The target was a DUF2911 domain-containing protein from unclassified Acidobacteriota, possibly a single domain of it: MMMKRIAIAAVACGLAAPAFAQNNLRDEVTATVAGKAVAIEYGRPSLKGRDMLAQADIGKPWRMGADAATSLKTEADLTFGAVSVPKGEYILKATKVADNQWQLNVLSKADNSKVADIPLTASKLDTSQETFTIDLKGDKEKGEFSMAWGSTALKASFTGK

The starting design was an 84-residue minibinder: QEEEKEEEEGGGFSEEELREMEEYLKTQLRRQWAILLVLNEMAEEAEDNPKIRKELVREYKKLQPIFNITQQAYYKVMEKLAGQ

Predicted starting complex, target first:
Amino acid sequence: MMMKRIAIAAVACGLAAPAFAQNNLRDEVTATVAGKAVAIEYGRPSLKGRDMLAQADIGKPWRMGADAATSLKTEADLTFGAVSVPKGEYILKATKVADNQWQLNVLSKADNSKVADIPLTASKLDTSQETFTIDLKGDKEKGEFSMAWGSTALKASFTGK
Amino acid sequence: QEEEKEEEEGGGFSEEELREMEEYLKTQLRRQWAILLVLNEMAEEAEDNPKIRKELVREYKKLQPIFNITQQAYYKVMEKLAGQ
């Protein structure tokens, strides 16, 4: 069964359409794991000549996007190796912990308290990813989270139940 | 004679000492994170062996707070260096 990847379907609805409504790219990526929905909604900034993740400061949580916070909604209880994220709604951030070492931070949407920090596997991209991109894949109970920007790709595998 | 008091004003670290601490803590962060990453991968790979998986999760949970403390120490050293 092919996983659905939702591309932005932006339809301009008029000549007087505000140019500023077209300036903020946001996307929602979804997957099904164990028959349950997992969705991330995020902003998609461009590098504009900088390799942002490679140049990121160690220890500064980053919103994983632009403008409004990056959100995770999951109907499944997720397990990323040794780390559990119960079903619910969360805010996601990413923190560089050392060169080529990143963690995915899961925060409570209600009070921003830390729920989990998930190790991310880093790899280098030969072709720069200009626009920040998050992807989710699901196959039965298994899933994969990934994100890419500039020369950096980060991944984490998970299971849902 | 009884005036062997350490100066608290100078009880901060010199820039050279802070740079040595920075390198030490950075090295510890790399090592500890690598262990956390491998433990996480091993726990994922052990999904069909709950006893082994439970032990791997336990070891991960033991190291995680140590990494967090090392990370906090690193940030404080970097904050002090930025104030130089």
């Amino acid at each position: 069964m092919m996983m659905k990847r939702i591309a932005i379907a932006a339809v301009a609805c008029g000549l007087a359409a505000p140019a500023f409504a077209q300036n903020n790219l946001r996307d929602e990526v979804t997957a099904t794991v164990a028959g349950k929905a997992v969705a991330i909604e995020y902003g998609r900034p461009s590098l504009k000549g900088r390799d942002m993740l490679a140049q990121a400061d160690i220890g500064k949580p980053w919103r994983m996007g632009a403008d409004a916070a990056t959100s995770l909604k999951t109907e499944a209880d997720l397990t990323f190796g040794a780390v559990s994220v119960p079903k619910g709604e969360y805010i996601l951030k990413a923190t560089k912990v050392a060169d080529n070492q990143w963690q995915l931070n899961v925060l409570s949407k209600a009070d921003n308290s830390k729920v989990a920090d998930i190790p991310l596997t880093a790899s280098k991209l030969d072709t720069s990813q200009e626009t920040f991109t998050i992807d989710l894949k699901g196959d039965k109970e298994k899933g994969e989270f990934s994100m890419a920007w500039g020369s950096t790709a980060l991944k984490a595998s998970f299971t849902g139940k | 004679q009884e005036e062997e008091k350490e100066e608290e004003e100078g009880g901060g670290f010199s820039e050279e000492e802070l740079r040595e601490m920075e390198e030490y803590l950075k090295t510890q962060l790399r090592r500890q994170w690598a262990i956390l990453l491998v433990l996480n991968e091993m726990a994922e790979e052990a999904e069909d062996n709950p006893k082994i998986r439970k032990e791997l999760v336990r070891e991960y949970k033991k190291l995680q707070p140590i990494f967090n403390i090392t990370q906090q120490a690193y940030y404080k050293v970097m904050e002090k260096l930025a104030g130089q």

The site comprised target strand residues, including Phe80, Val83, Val97, Gln101 to Gln103 and Asp117 to Thr121, and loop residues such as Gly59, Gly81 and Ala82. The binder faced it with two helices. All complexes were modelled, and all binding outcomes were predicted from those models rather than measured.

L36G probably left the binder holding the target less tightly, by prediction. Binder Leu36, in helix 1, had only grazed target Pro119, and the mutant could not be placed reliably on the target. With so little contact at stake, the flexibility of glycine may have mattered more, by destabilizing the helix.

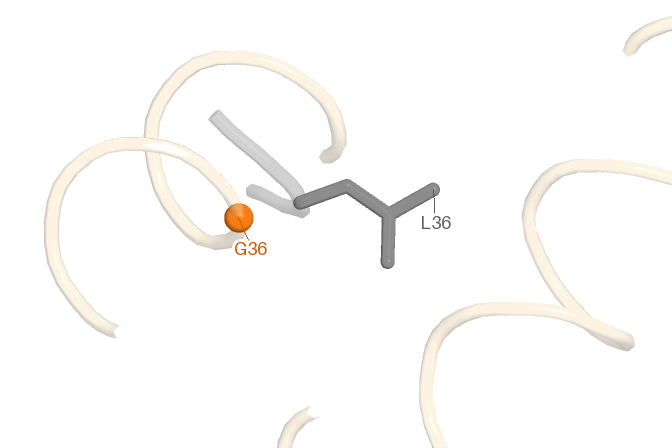
L36G, with no target residue near enough to draw; close-ups show old side chains in gray, new ones in orange and target residues in blue. Here and below, any dashes link polar atoms that lie close in one sampled model; some don't hold up in repeat predictions, and the text doesn't count them.

With R30M in helix 1 and V57F in helix 2, predicted affinity fell sharply. Binder Arg30 had rested on target Ala98 and made a backbone hydrogen bond to Gln101, while binder Val57 lay against target Ala82. No dependable complex emerged. Phenylalanine may have been too bulky there, but neither mutation was tested alone.

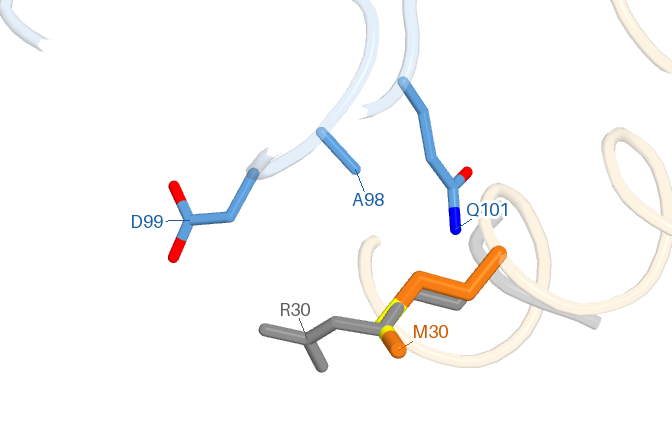
R30M beside target Ala98, Asp99 and Gln101.

Once F67L was made in helix 2, the modelled interaction was strengthened. Leucine met target Val97, as phenylalanine had. Elsewhere, binder Leu29 reached Val97, binder Arg30 settled against target Gln101, and binder Tyr60 hydrogen-bonded to the target Asp117 backbone, although binder Trp33 left target Gln103. The smaller hydrophobic side chain may have let the helices seat better. This mutant became the running best.

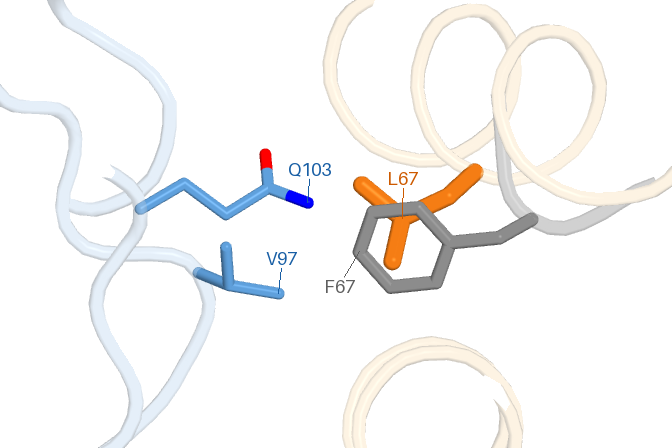
F67L beside target Val97 and Gln103.

In terms of predicted binding, A43S with V57L was a large step backward from the running best. Binder Ala43, in helix 1, had lain against target Gly81 and Ala82, and binder Val57 against Ala82. The mutant's placement was uncertain. Both replacements were larger, suggesting little spare room at this loop, though their effects could not be separated.

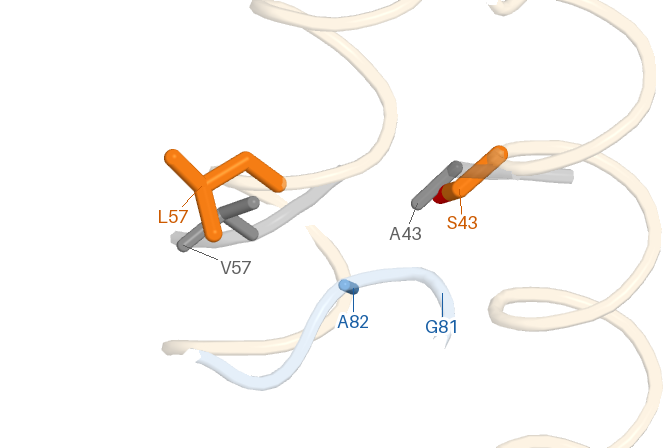
A43S and V57L beside target Gly81 and Ala82.

The helix 1 pair L39F and A43E gave a severe computed regression. Binder Leu39 had made no lasting target contact, whereas glutamate at 43 put a long, charged side chain where a methyl group had met target Gly81 and Ala82. Crowding could explain why no reliable complex formed, but L39F may also have contributed.

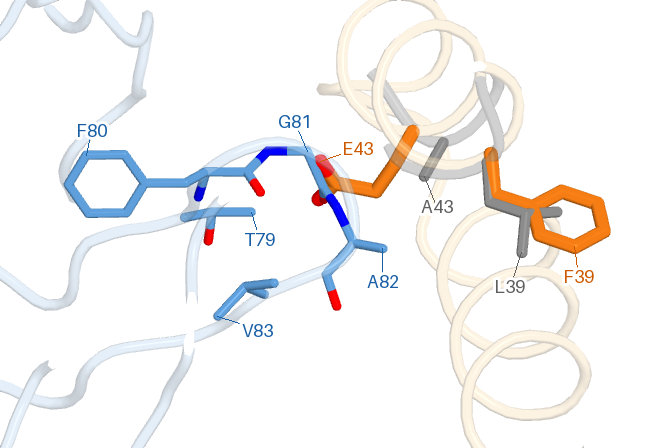
A43E and L39F, laid onto the earlier design's pose, near target Thr79 to Val83.

Q64N, in helix 2, was predicted to leave the binder holding the target more tightly. Glutamine had simply leaned against target Asp117, whereas asparagine hydrogen-bonded to it. Being one methylene shorter apparently placed the amide better for this acidic partner. Q64N joined F67L in the running best.

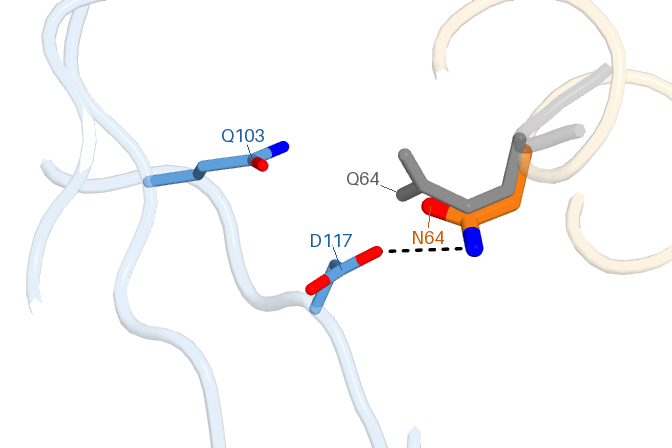
Q64N beside target Gln103 and Asp117.

When the binder carried L37M in helix 1, its expected affinity held steady. Methionine covered target Pro119 as leucine had, suggesting that either nonpolar chain suited the proline ring. Binder Asn64 also packed against target Asp117, and binder Asn68 gained a hydrogen bond to target Lys114, without evident benefit. Leu37 was retained.

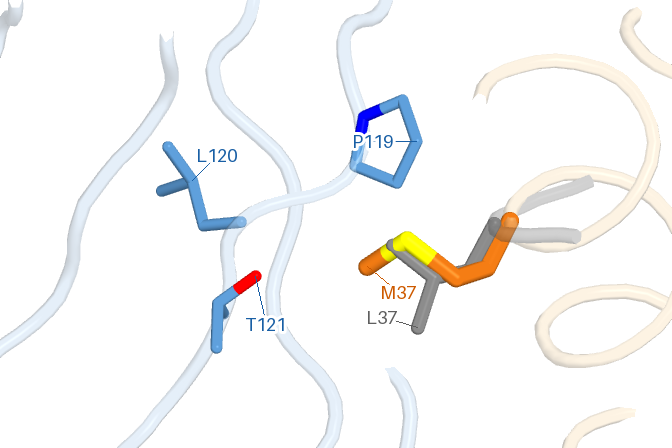
L37M beside target Pro119, Leu120 and Thr121.

Once Y60F was made in helix 2, the modelled interaction was preserved as in the running best. The ring still covered target Ala82, Val83 and Pro119, but the hydrogen bond to the Asp117 backbone disappeared with the hydroxyl. That bond was either dispensable or offset by one gained between binder Asn68 and target Lys114. Tyr60 stayed.

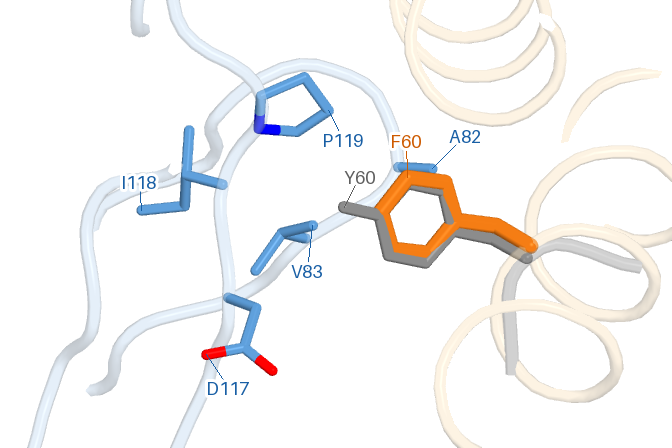
Y60F among target Ala82, Val83, Asp117, Ile118 and Pro119.

For predicted binding, E44L in helix 1 with L56V in helix 2 was a step backward. Binder Glu44 had brushed target Gly81 and Ser157, and leucine kept only the light touch on Gly81. Valine at 56 lost leucine's marginal contact with target Ala82. These small changes did not clearly explain the decline.

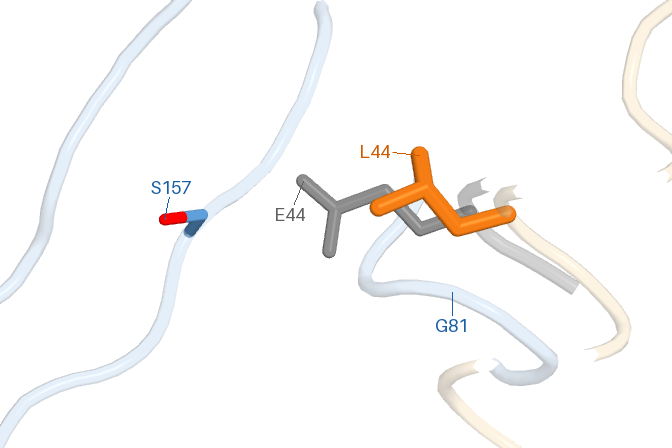
E44L near target Gly81 and Ser157.

N64R was a computed regression from the running best. Although arginine might have paired with the charge of target Asp117, it hydrogen-bonded to target Gln103 instead. Binder Leu29, Arg30 and Trp33 lost contacts with target Val97, Gln101 and the Trp102 backbone, respectively, while others formed along helix 1. As with glutamine, the longer side chain seemed a poorer fit than asparagine.

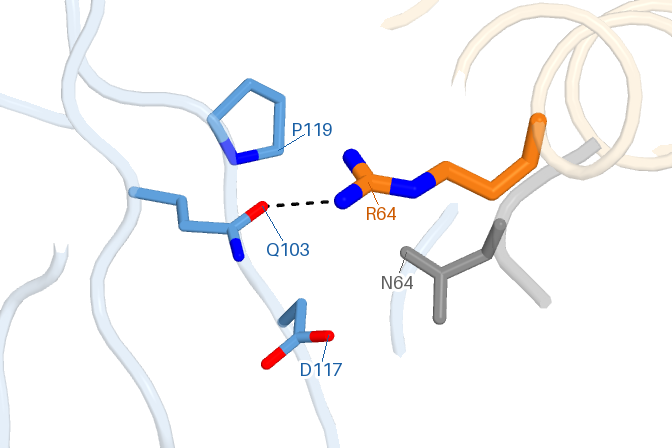
N64R near target Gln103, Asp117 and Pro119.

Together, W33E and A43W in helix 1 were predicted to leave the binder holding the target far less tightly. Binder Trp33 had spanned target Val97, Gln101, Trp102 and Pro119 and hydrogen-bonded to the Trp102 backbone. The mutant replaced that broad ring with a charge and put a bulky one at 43, facing target Gly81 and Ala82. Either change could explain the absence of a credible complex.

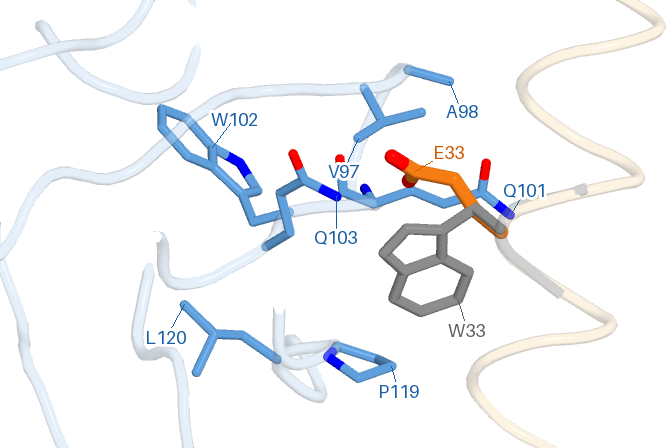
W33E, laid onto the earlier design's pose, near target Val97, Gln101, Trp102 and Pro119.

With L36Q and L67E, the binder's expected affinity fell. Gln36 skimmed target Pro119 much as leucine had. Binder Glu67 exchanged light contacts with target Val97 and Gln103 for a hydrogen bond to Gln103, but sat near the negative charge of Asp117. Repulsion was a plausible cause, although L67E was not isolated and neighbouring contacts also shifted.

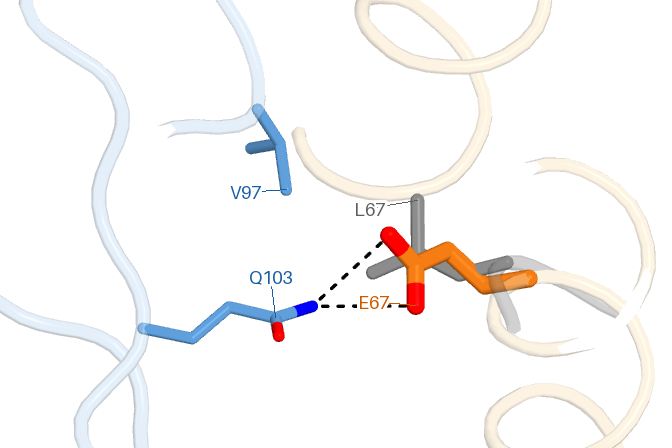
L67E beside target Val97 and Gln103.

Once N40S in helix 1 and Y75N in helix 2 were made, the modelled interaction was strengthened. Binder Ser40 kept the hydrogen bonds to the backbone of target Phe80 and Ala82, without asparagine's packing against Gly81 and Pro119. Binder Asn75 kept the bond to the target Gly59 backbone but gave up tyrosine's other contacts with Gly59 and Lys60. Binder Leu37 now reached target Thr121, and binder Gln71 reached Gly59, while binder Ala43 left Gly81. Smaller polar side chains may have allowed a better fit, though neither mutation could be credited alone. Both entered the running best.

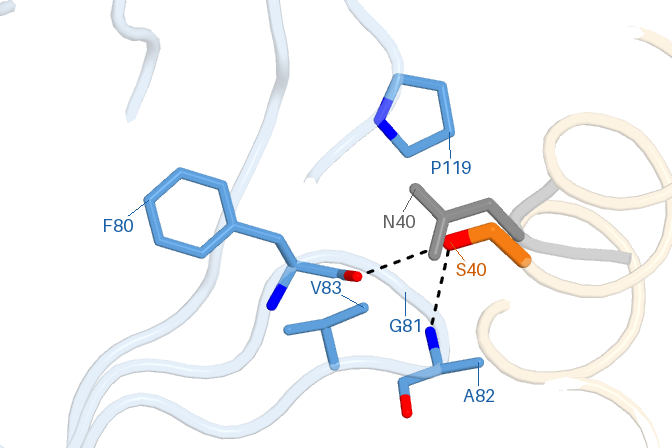
N40S beside target Phe80, Gly81, Ala82, Val83 and Pro119.

In terms of predicted binding, W33F with Y60H was neither a gain nor a loss. Binder Phe33 covered the same target residues as tryptophan but could not donate its hydrogen bond to the Trp102 backbone. Binder His60 retained only the contact with target Ala82. The contacts did not explain why these losses cost so little, and the pair was not kept.

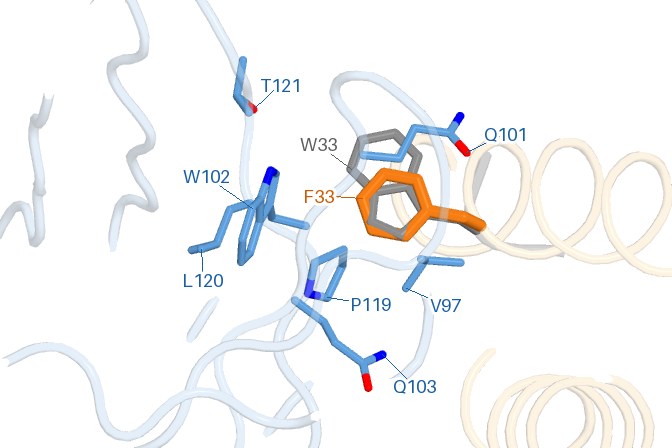
W33F near target Val97, Gln101, Trp102 and Pro119.

W33F alone gave no appreciable computed change from the running best. Phenylalanine again lay across target Val97, Gln101, Trp102 and Pro119, suggesting that ring packing mattered more than the indole hydrogen bond. Binder Arg30 regained its backbone bond to target Gln101, while binder Leu37 left target Thr121 and binder Asn64 lost its bond to target Asp117. Trp33 was retained.

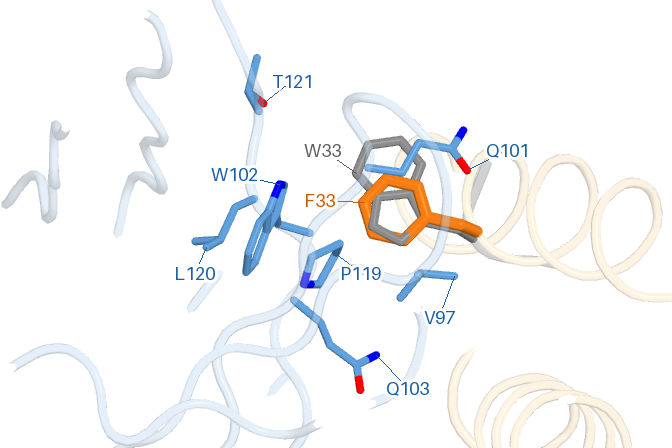
W33F alone, near target Val97, Gln101, Trp102 and Pro119.

The best design overall carried N40S, Q64N, F67L and Y75N, had a confidently modelled interface, and was predicted to bind far better than the starting design: QEEEKEEEEGGGFSEEELREMEEYLKTQLRRQWAILLVLSEMAEEAEDNPKIRKELVREYKKLNPILNITQQAYNKVMEKLAGQ

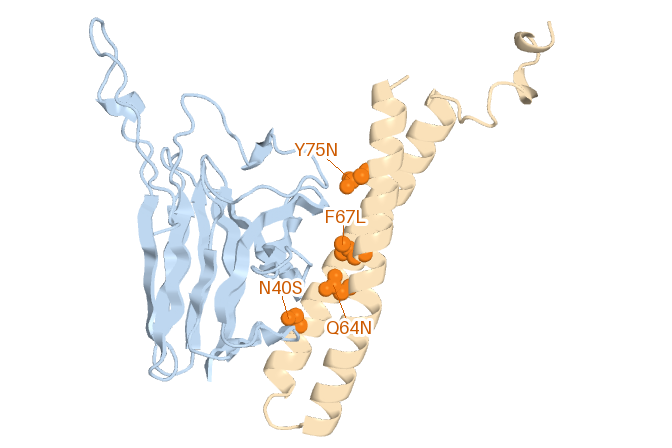
The final complex, with the target pale blue, the binder pale orange and side chains that differ from the start as orange spheres.

For this target, the predictions favored a nonpolar core over Val97 and Pro119: tryptophan or phenylalanine at binder position 33, leucine or methionine at 37, and leucine rather than phenylalanine at 67. Position 60 accepted tyrosine or phenylalanine, and also histidine alongside W33F. Around this core they favored short polar side chains, with binder Asn64 facing target Asp117 and, as a pair, binder Ser40 and Asn75 bonding to the target backbone at Phe80, Ala82 and Gly59.

The predictions disfavored glycine at binder position 36 and arginine at 64. On the evidence of paired mutations only, they also argued against acidic residues at 33 and 67, and against enlarging binder Ala43 or Val57 where they met the target's Gly81–Ala82 loop.